# Side-chain swaps in a nanobody directed at RelE

The target is the addiction module toxin RelE from Candidatus Kaiserbacteria: MSGTARYSLVVADQYKRVLKKLCRKNPALVLEIERAVGKILYYPEFGKPLRHSLRNYRRVHIEGSFVLLYETQGTVVRLIDFDHHNQIYKKYS

The starting binder is a nanobody, numbered sequentially along its chain: QVQLQESGGGLVQPGGSLRLSCAASGSIFSIYETGWYRQAPGKQRELVAAIRINGNTNYADSVKGRFTISRDNAKNTVYLQMNSLKPEDTAVYYCTAKGPILDSPYWGQGTQVTVSS

Folding the sequences together gives this model.
């Protein structure tokens, strides 16, 4: 019991669709996203919260220009979106 | 790319035990859902056991109480302890690993388990 991962992972459908498109163009992103997810599951407060009404969402930068957006509810980490920072900030402003 | 290598299969008498191992290379195993499937001659491949990233397990009804899945994230290895083996457990056993990003799981090449006197 002790020492096992304490969080489960849920992936939103929007995240999957955008991810397939971007990873087709840049397969190396899969590894970098998986590294970030591993860190998030170990330390869910690692990412920086968004501001104002969206402060329950957190963000992590991937390779400088991409943003992985997620939230934590209880023992569940939910991957919300992944895109270029321009698109993320446009969608979640 | 993740590569999976199974080991530990073989010939065993009914009532015997085997421990299967599956070592992964090229990935961070701790974020993968991993499991074991099996395929008997003339039958469809079926789920045997799975372990989620949070440690929760799921078993086929036919193996509950006899088989135990576990994993060691430090060694990138998942195990299947098979006790009280029966002839109907005879199959090729396949290791799988599925990350959160891609839809398709990775599969090992399989290891044969034969339960016969």
């Amino acid at each position: 019991m002790s020492g096992t991962a304490r969080y489960s992972l849920v992936v939103a459908d929007q995240y999957k669709r955008v991810l397939k498109k971007l990873c087709r163009k840049n397969p190396a992103l899969v590894l970098e996203i998986e590294r970030a997810v591993g860190k998030i599951l170990y330390y869910p407060e690692f990412g920086k919260p968004l501001r104002h009404s969206l402060r329950n969402y957190r963000r992590v930068h991937i390779e400088g220009s991409f943003v992985l957006l997620y939230e934590t509810q209880g023992t569940v980490v939910r991957l919300i979106d992944f895109d270029h920072h321009n698109q993320i900030y446009k969608k979640y402003s | 790319q993740v590569q999976l290598q199974e080991s530990g299969g073989g010939l065993v008498q009914p009532g015997g035990s085997l421990r299967l191992s599956c070592a992964a290379s090229g990935s961070i195993f701790s974020i993968y859902e991993t499991g074991w499937y099996r395929q008997a001659p003339g039958k469809q491949r079926e789920l045997v056991a799975a372990i989620r990233i949070n440690g929760n397990t799921n078993y086929a009804d036919s193996v509950k109480g006899r088989f135990t899945i576990s994993r060691d994230n430090a060694k990138n290895t998942v195990y299947l302890q098979m006790n009280s083996l029966k002839p109907e457990d005879t199959a090729v056993y396949y290791c799988t690993a599925k990350g959160p990003i891609l839809d398709s799981p990775y599969w090992g090449q399989g290891t044969q388990v034969t339960v016969s006197s």

All structures are predicted, and effects on binding are judged from those models rather than measured.

## The CDR1 and CDR2 loops

The first candidate makes four swaps in the binder: S to R at position 27, I to V at 53, N to M at 54 and G to F at 55. S27 grazes target E34 and I53 grazes target Y7 and L9, while the other two make no lasting contact. The bottom line is poorer predicted binding. No reliable pose emerges to explain it, and the starting design remains the current lead.

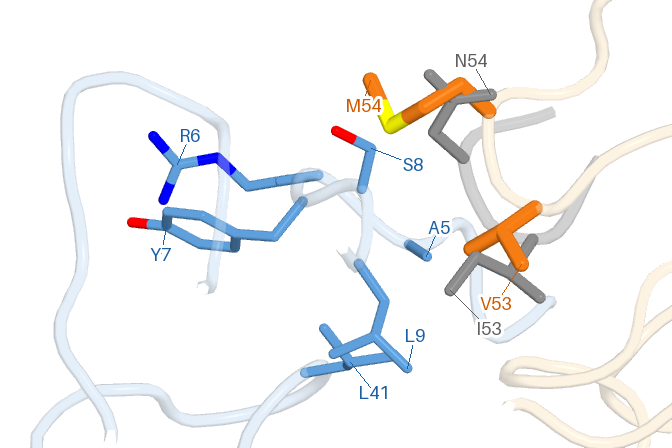
The swaps N to M at 54 and I to V at 53 near target A5 to L9, with old side chains gray, new ones orange and target residues blue. Each close-up shows one of several predicted models, with close polar atoms joined by dashes; the description keeps to bonds found in a majority of the models.

The next candidate swaps I to K at position 31 and Y to N at 32. I31 rests on target E34, V37 and L41, and Y32 hydrogen-bonds to E34. If we introduce both, we see looser predicted binding. The pose is uncertain, but lysine's charge plausibly suits the nonpolar valine and leucine poorly.

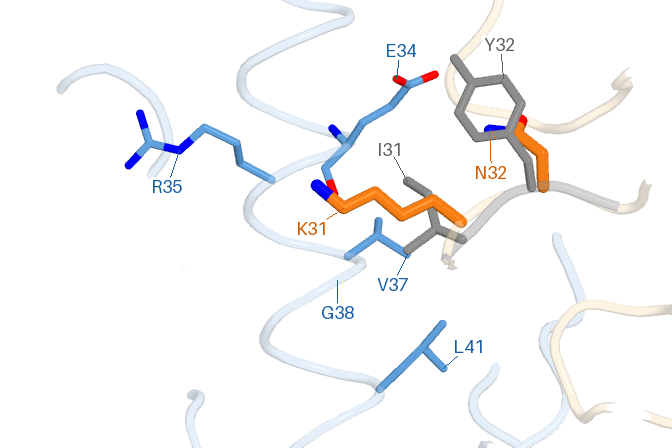
The swaps I to K at 31 and Y to N at 32, laid onto the earlier pose near target E34, V37 and L41.

Swapping Y to R at position 32 alone replaces the ring lying against target E34. The binder ends up binding worse in the prediction, with no dependable pose. A charge complementary to the glutamate apparently cannot substitute for the ring.

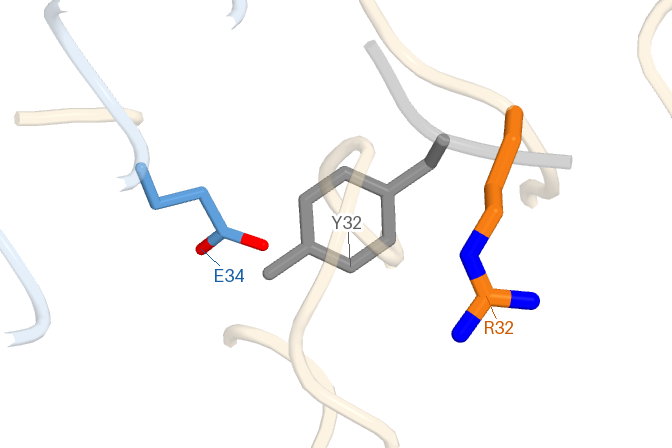
The swap Y to R at 32 beside target E34.

## CDR3 and the pocket between the helices

Binder I101 sits among Y15, L19, V30, I33 and E34 of the target's helices. For I to F at position 101, the bottom line is poorer predicted binding. The binder cannot be placed with confidence, and the ring may be too bulky for this largely hydrophobic pocket.

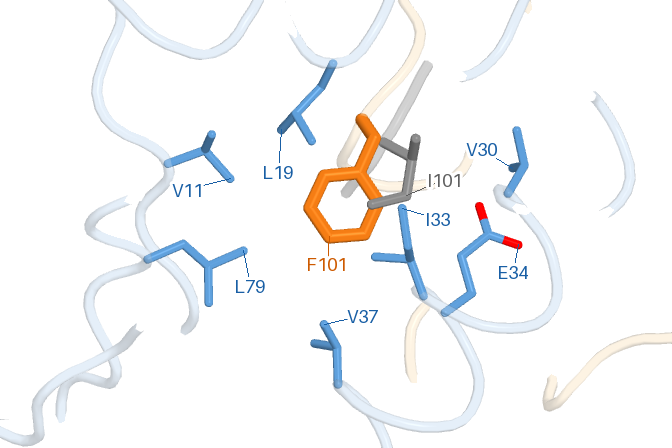
The swap I to F at 101 among target L19, V30, I33 and E34.

If we instead introduce I to V at position 101, removing one carbon from the same pocket, we see far tighter predicted binding. Valine touches target L19, C23, V30 and I33, and the backbone of binder P100 gains a hydrogen bond to target Y15. The smaller side chain probably lets the loop seat better. This candidate becomes the current lead.

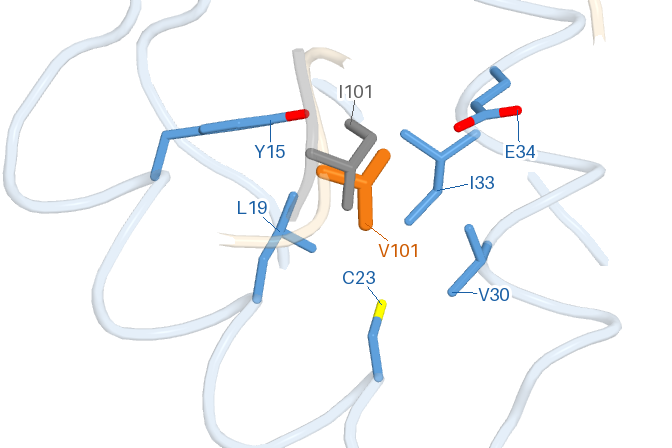
The swap I to V at 101 among target Y15, L19, C23, V30 and I33.

## The helix face and the adjacent strand

One candidate pairs S to K at position 27, which brushes target E34, with I to Y at 31, which covers target E34, V37 and L41. As for this pair, the binder is expected to bind far worse. No settled pose results, though tyrosine may crowd a surface that isoleucine fits.

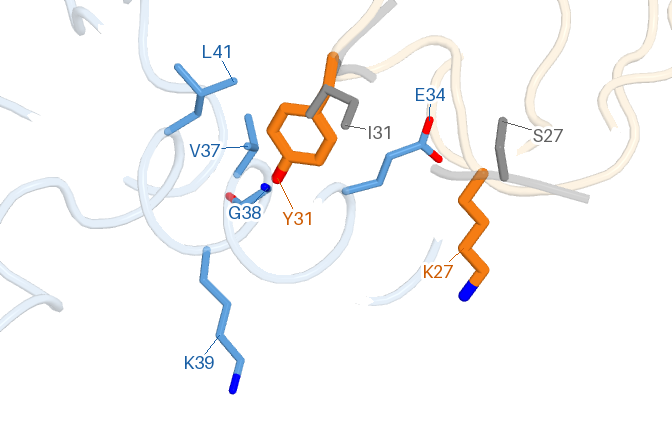
The swaps I to Y at 31 and S to K at 27, laid onto the earlier pose near target E34, V37 and L41.

Another combines S to N at position 27, beside target E34, with I to F at 53, which now lies against target S8, L9 and L41. The net result is much poorer predicted binding. Without a trustworthy pose, the two effects cannot be separated.

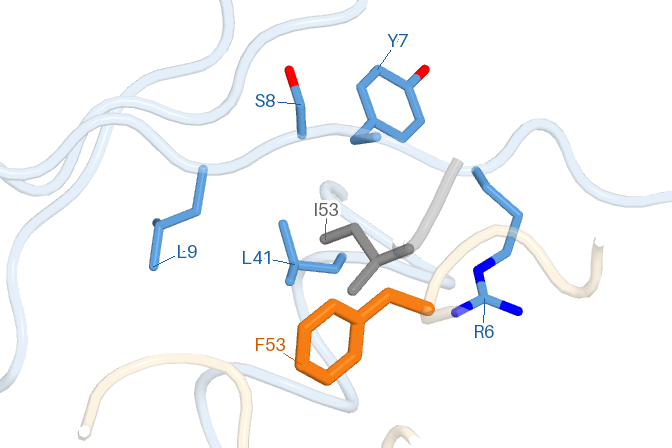
The swap I to F at 53 near target S8, L9 and L41.

Next come F to Y at position 29, R to E at 52, I to S at 53 and V to I at 101. The first two lack stable contacts, I53 meets the target's strand, and V101 occupies the pocket. If we introduce all four, predicted binding is much looser. The pose is unresolved, but undoing the valine swap probably contributes.

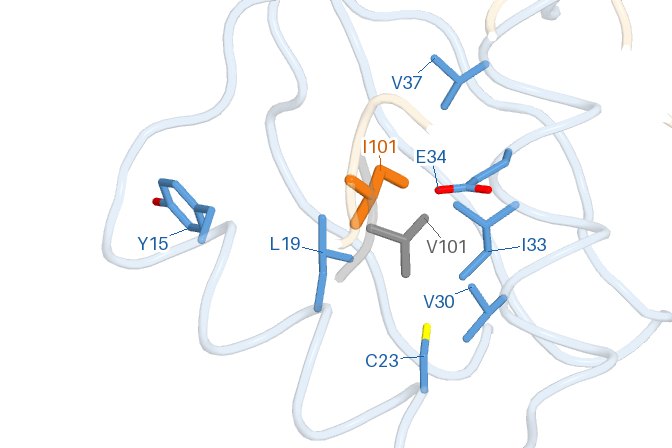
The swap V to I at 101 among target L19, C23, V30 and I33.

Swapping Y to F at position 32 removes the hydroxyl from a residue that hydrogen-bonds to target E34. The binder ends up binding worse in the model. Phenylalanine only skims E34, and although binder S27 gains a hydrogen bond to that glutamate, I28 loses target R35 and I53 loses target L41. In this background the hydroxyl may help hold the loop against the helix.

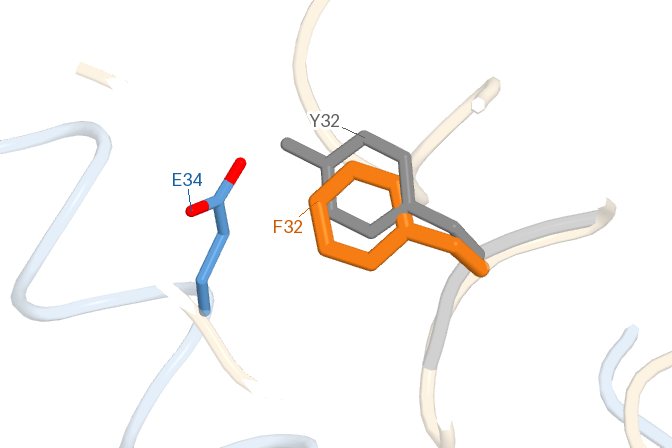
The swap Y to F at 32 beside target E34.

The following candidate swaps I to V at position 28, which contacts target E34 and R35, and E to D at 33, which has no regular partner. The bottom line is improved predicted binding, and both swaps enter the current lead. Valine keeps the same partners and aspartate gains none, so the contacts do not explain the gain.

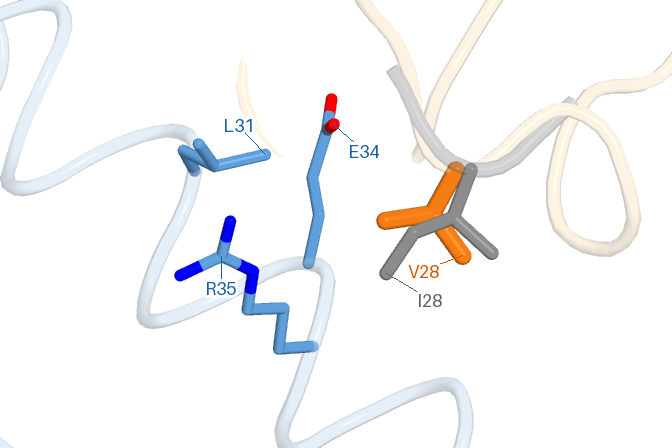
The swap I to V at 28 near target L31, E34 and R35.

Y to F at position 32 now returns alongside T to M at 34, R to T at 52 and S to K at 104. Of these, only Y32 consistently touches the target, at E34. If we introduce the set, we see tighter predicted binding, and it becomes the current lead.

F32 lies against target E34, which now hydrogen-bonds to binder S27. Binder I53 gains contact with target A5, and N54 bonds to that alanine's backbone. Meanwhile V28, I53 and V101 lose target E34, L41 and C23, respectively. The other three new side chains make no lasting contact. Since F32 alone was unfavorable earlier, its effect seems to depend on its surroundings, and no single swap can take the credit.

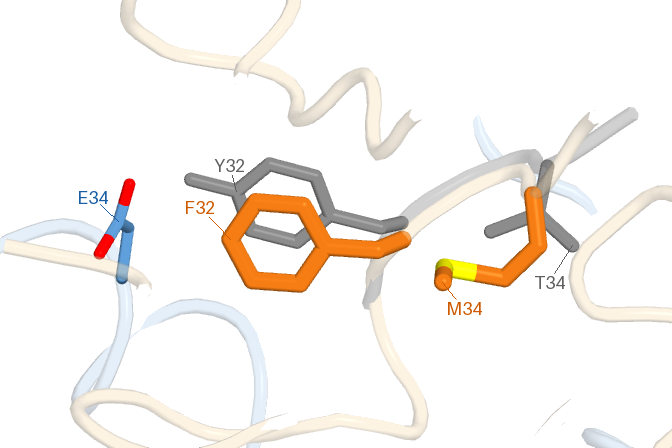
The swaps Y to F at 32 and T to M at 34, with target E34.

## The CDR3 loop and its flanking contacts

Four reversions are tried together: V to I at position 28, F to Y at 32, V to I at 101 and K to S at 104. V28 touches target R35, F32 touches target E34, V101 fills the pocket, and K104 has no fixed partner. As for this set, the binder is predicted to bind far worse. I28 adds target L31 and E34, and Y32 regains its hydrogen bond, but binder S27 loses its own, and P100 loses target Y15 and V37. I101 keeps valine's partners, yet the Y15 bond is missing as it was at the start, suggesting that isoleucine displaces the loop.

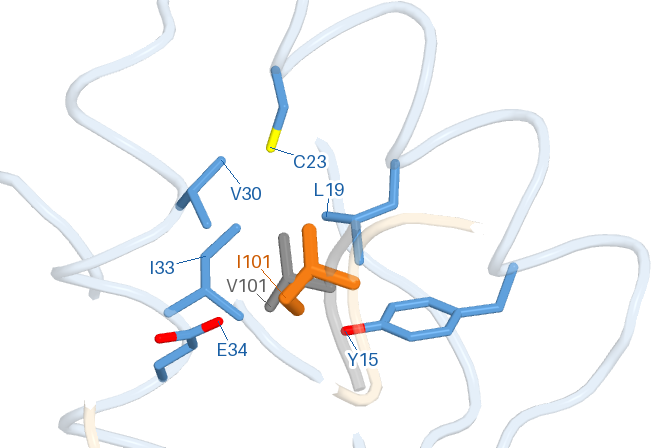
The swap V to I at 101 among target Y15, L19, V30, I33 and E34.

Another candidate swaps S to K at position 27, G to S at 55, P to F at 100 and D to N at 103. S27 bonds to target E34, and G55 grazes target M1 and T4. P100 contacts target L9, Y15 and V37, while D103 forms a salt bridge with target K20. The bottom line is much poorer predicted binding. No clear pose is found, although losing proline's rigidity and aspartate's charge are both plausible costs.

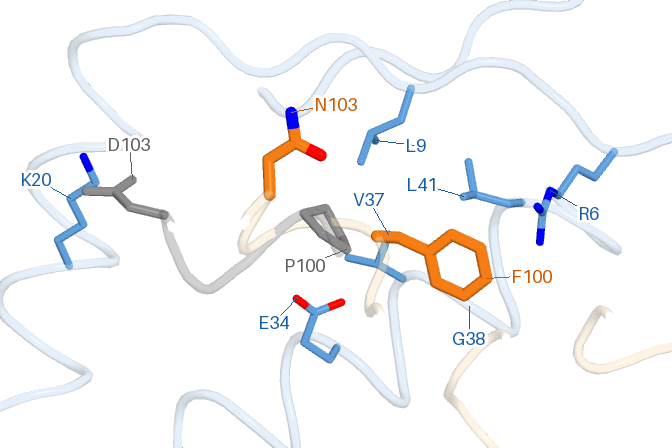
The swaps P to F at 100 and D to N at 103 near target L9, K20 and V37.

S to Y at position 27 and L to A at 102 alter the partners of target E34 and V30, respectively. If we introduce both, we see far looser predicted binding and no reliable placement. Alanine may leave V30 uncovered, and tyrosine may not fit where serine bonds.

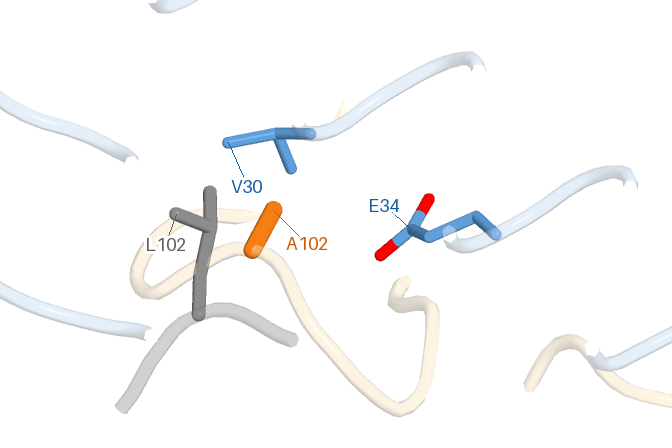
The swap L to A at 102 near target V30 and E34.

I to V at position 53 shortens a residue that touches target A5 and bonds to it backbone to backbone, and D to Y at 103 replaces the partner of target K20. With this pair, the binder ends up far worse in predicted binding. The pose is uncertain, but the loss of aspartate's charge is again a suspect.

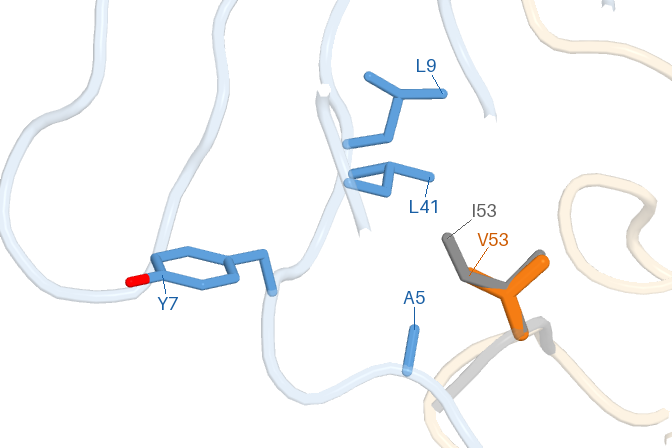
The swap I to V at 53, laid onto the earlier pose near target A5, Y7, L9 and L41.

V to Y at position 101 changes the residue lodged among target L19, V30, I33 and E34. The upshot is much poorer predicted binding. Tyrosine reaches target Y15 and C23 and hydrogen-bonds to E34, but binder P100 loses its Y15 bond and V37 contact, and L102 leaves target V30. The large ring seems to make its contacts at its neighbors' expense.

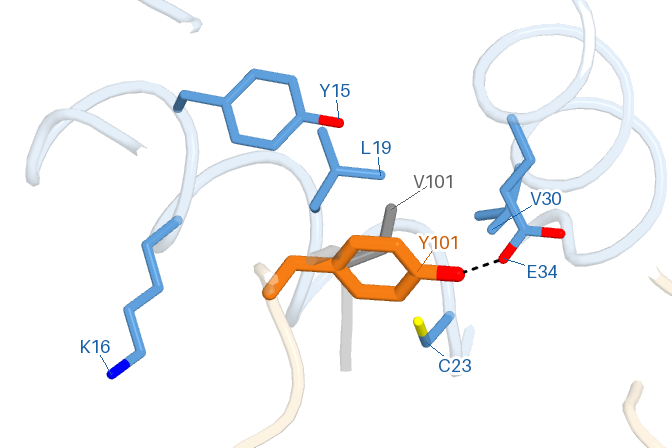
The swap V to Y at 101 near target Y15, L19, C23 and E34, with the old binder laid onto the new pose.

## The rim and center of the interface

The next candidate swaps F to Y at position 32, M to R at 34, N to G at 54 and K to S at 104. F32 rests on target E34, and N54 bonds to the backbone of target A5 and Y7 while touching S8. The others lack stable contacts. If we introduce all four, we see much looser predicted binding. Y32 bonds to E34 again, but G54 merely brushes target T4, and binder I53 moves from target A5 to L9 and L41. Losing asparagine's amide probably releases the target's N-terminal loop, though that swap is not isolated.

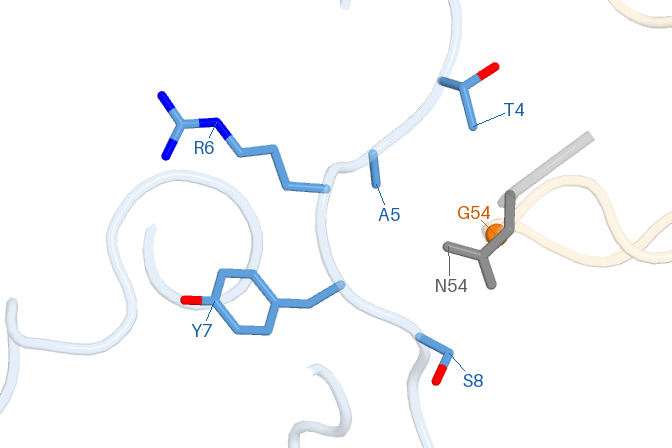
The swap N to G at 54 beside target T4 to S8.

Y to F at position 106 alters a residue that only lightly touches target V30 and E34. As for this swap, the binder is expected to bind far worse. F106 has no steady partner and the pose shifts: binder I31 trades target V37 and L41 for R35, S27 loses target E34, and I53 and N54 meet target Y42. The hydroxyl may help orient the binder, but its sparse contacts do not explain so large an effect.

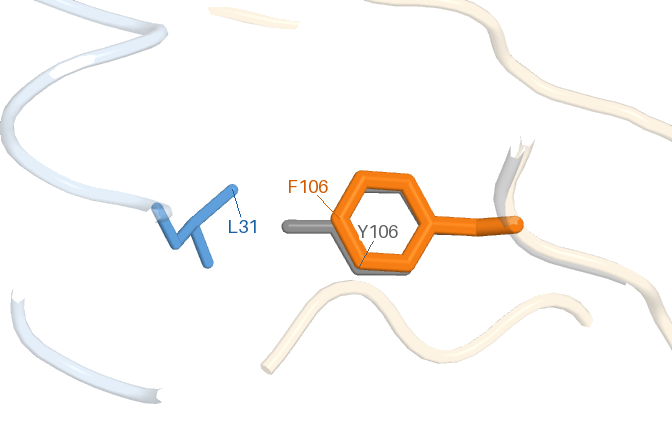
The swap Y to F at 106 near target L31, with the old binder laid onto the new pose.

V to S at position 101 and L to Q at 102 put polar side chains in place of those filling the pocket and covering target V30. The bottom line is much poorer predicted binding. In a shifted pose, S101 hydrogen-bonds to target Y15 and E34 and Q102 leans on E34, while binder S27, V28 and I31 each lose a contact. The new polar bonds apparently cannot repay the lost hydrophobic fit.

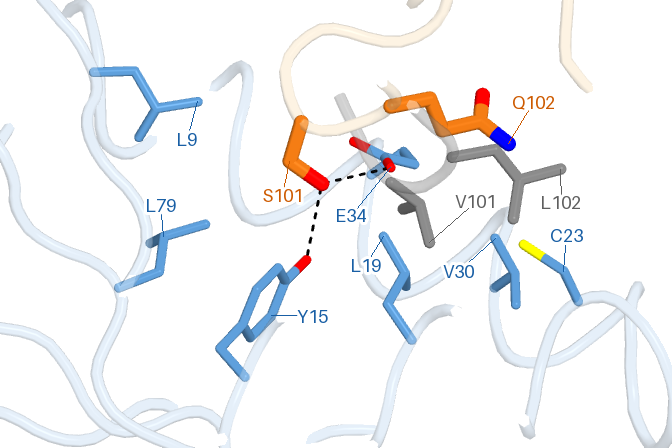
The swaps V to S at 101 and L to Q at 102 near target Y15, V30 and E34, with the old binder laid onto the new pose.

## The interface as a whole

The best design carries V28, F32, D33, M34, T52, V101 and K104, and is predicted to bind far better than the start, with a confidently modelled interface. Its sequence is: QVQLQESGGGLVQPGGSLRLSCAASGSVFSIFDMGWYRQAPGKQRELVAAITINGNTNYADSVKGRFTISRDNAKNTVYLQMNSLKPEDTAVYYCTAKGPVLDKPYWGQGTQVTVSS

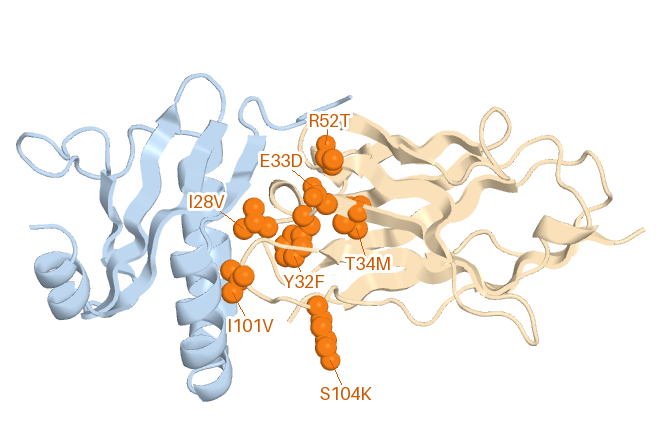
The final complex, with the target pale blue, the binder pale orange and side chains that differ from the start as orange spheres.

The predictions most clearly favor a small hydrophobic side chain at binder position 101, facing target L19, V30 and I33. Valine outperforms isoleucine, both aromatic swaps fare poorly, and so does serine when paired with glutamine at 102. Around it, the models favor keeping P100 with its backbone bond to target Y15, a hydrophobic L102 over target V30, and an acidic D103 opposite target K20, although these three are changed only in combinations.

Along the target's helix, the favored arrangement has S27 hydrogen-bonding to target E34, an aromatic ring at 32 against that glutamate, and aliphatic residues at 28 and 31 covering target R35, V37 and L41. Binder I53, N54 and framework N73 hold the target's N-terminal loop through hydrogen bonds to its backbone. The predictions argue against bulky or charged replacements at 27 and 31, against removing the charge at 103 or the amide at 54, and against dropping the hydroxyl of Y106. Overall, they favor side chains that let all three loops seat together over those that add contacts at a single position.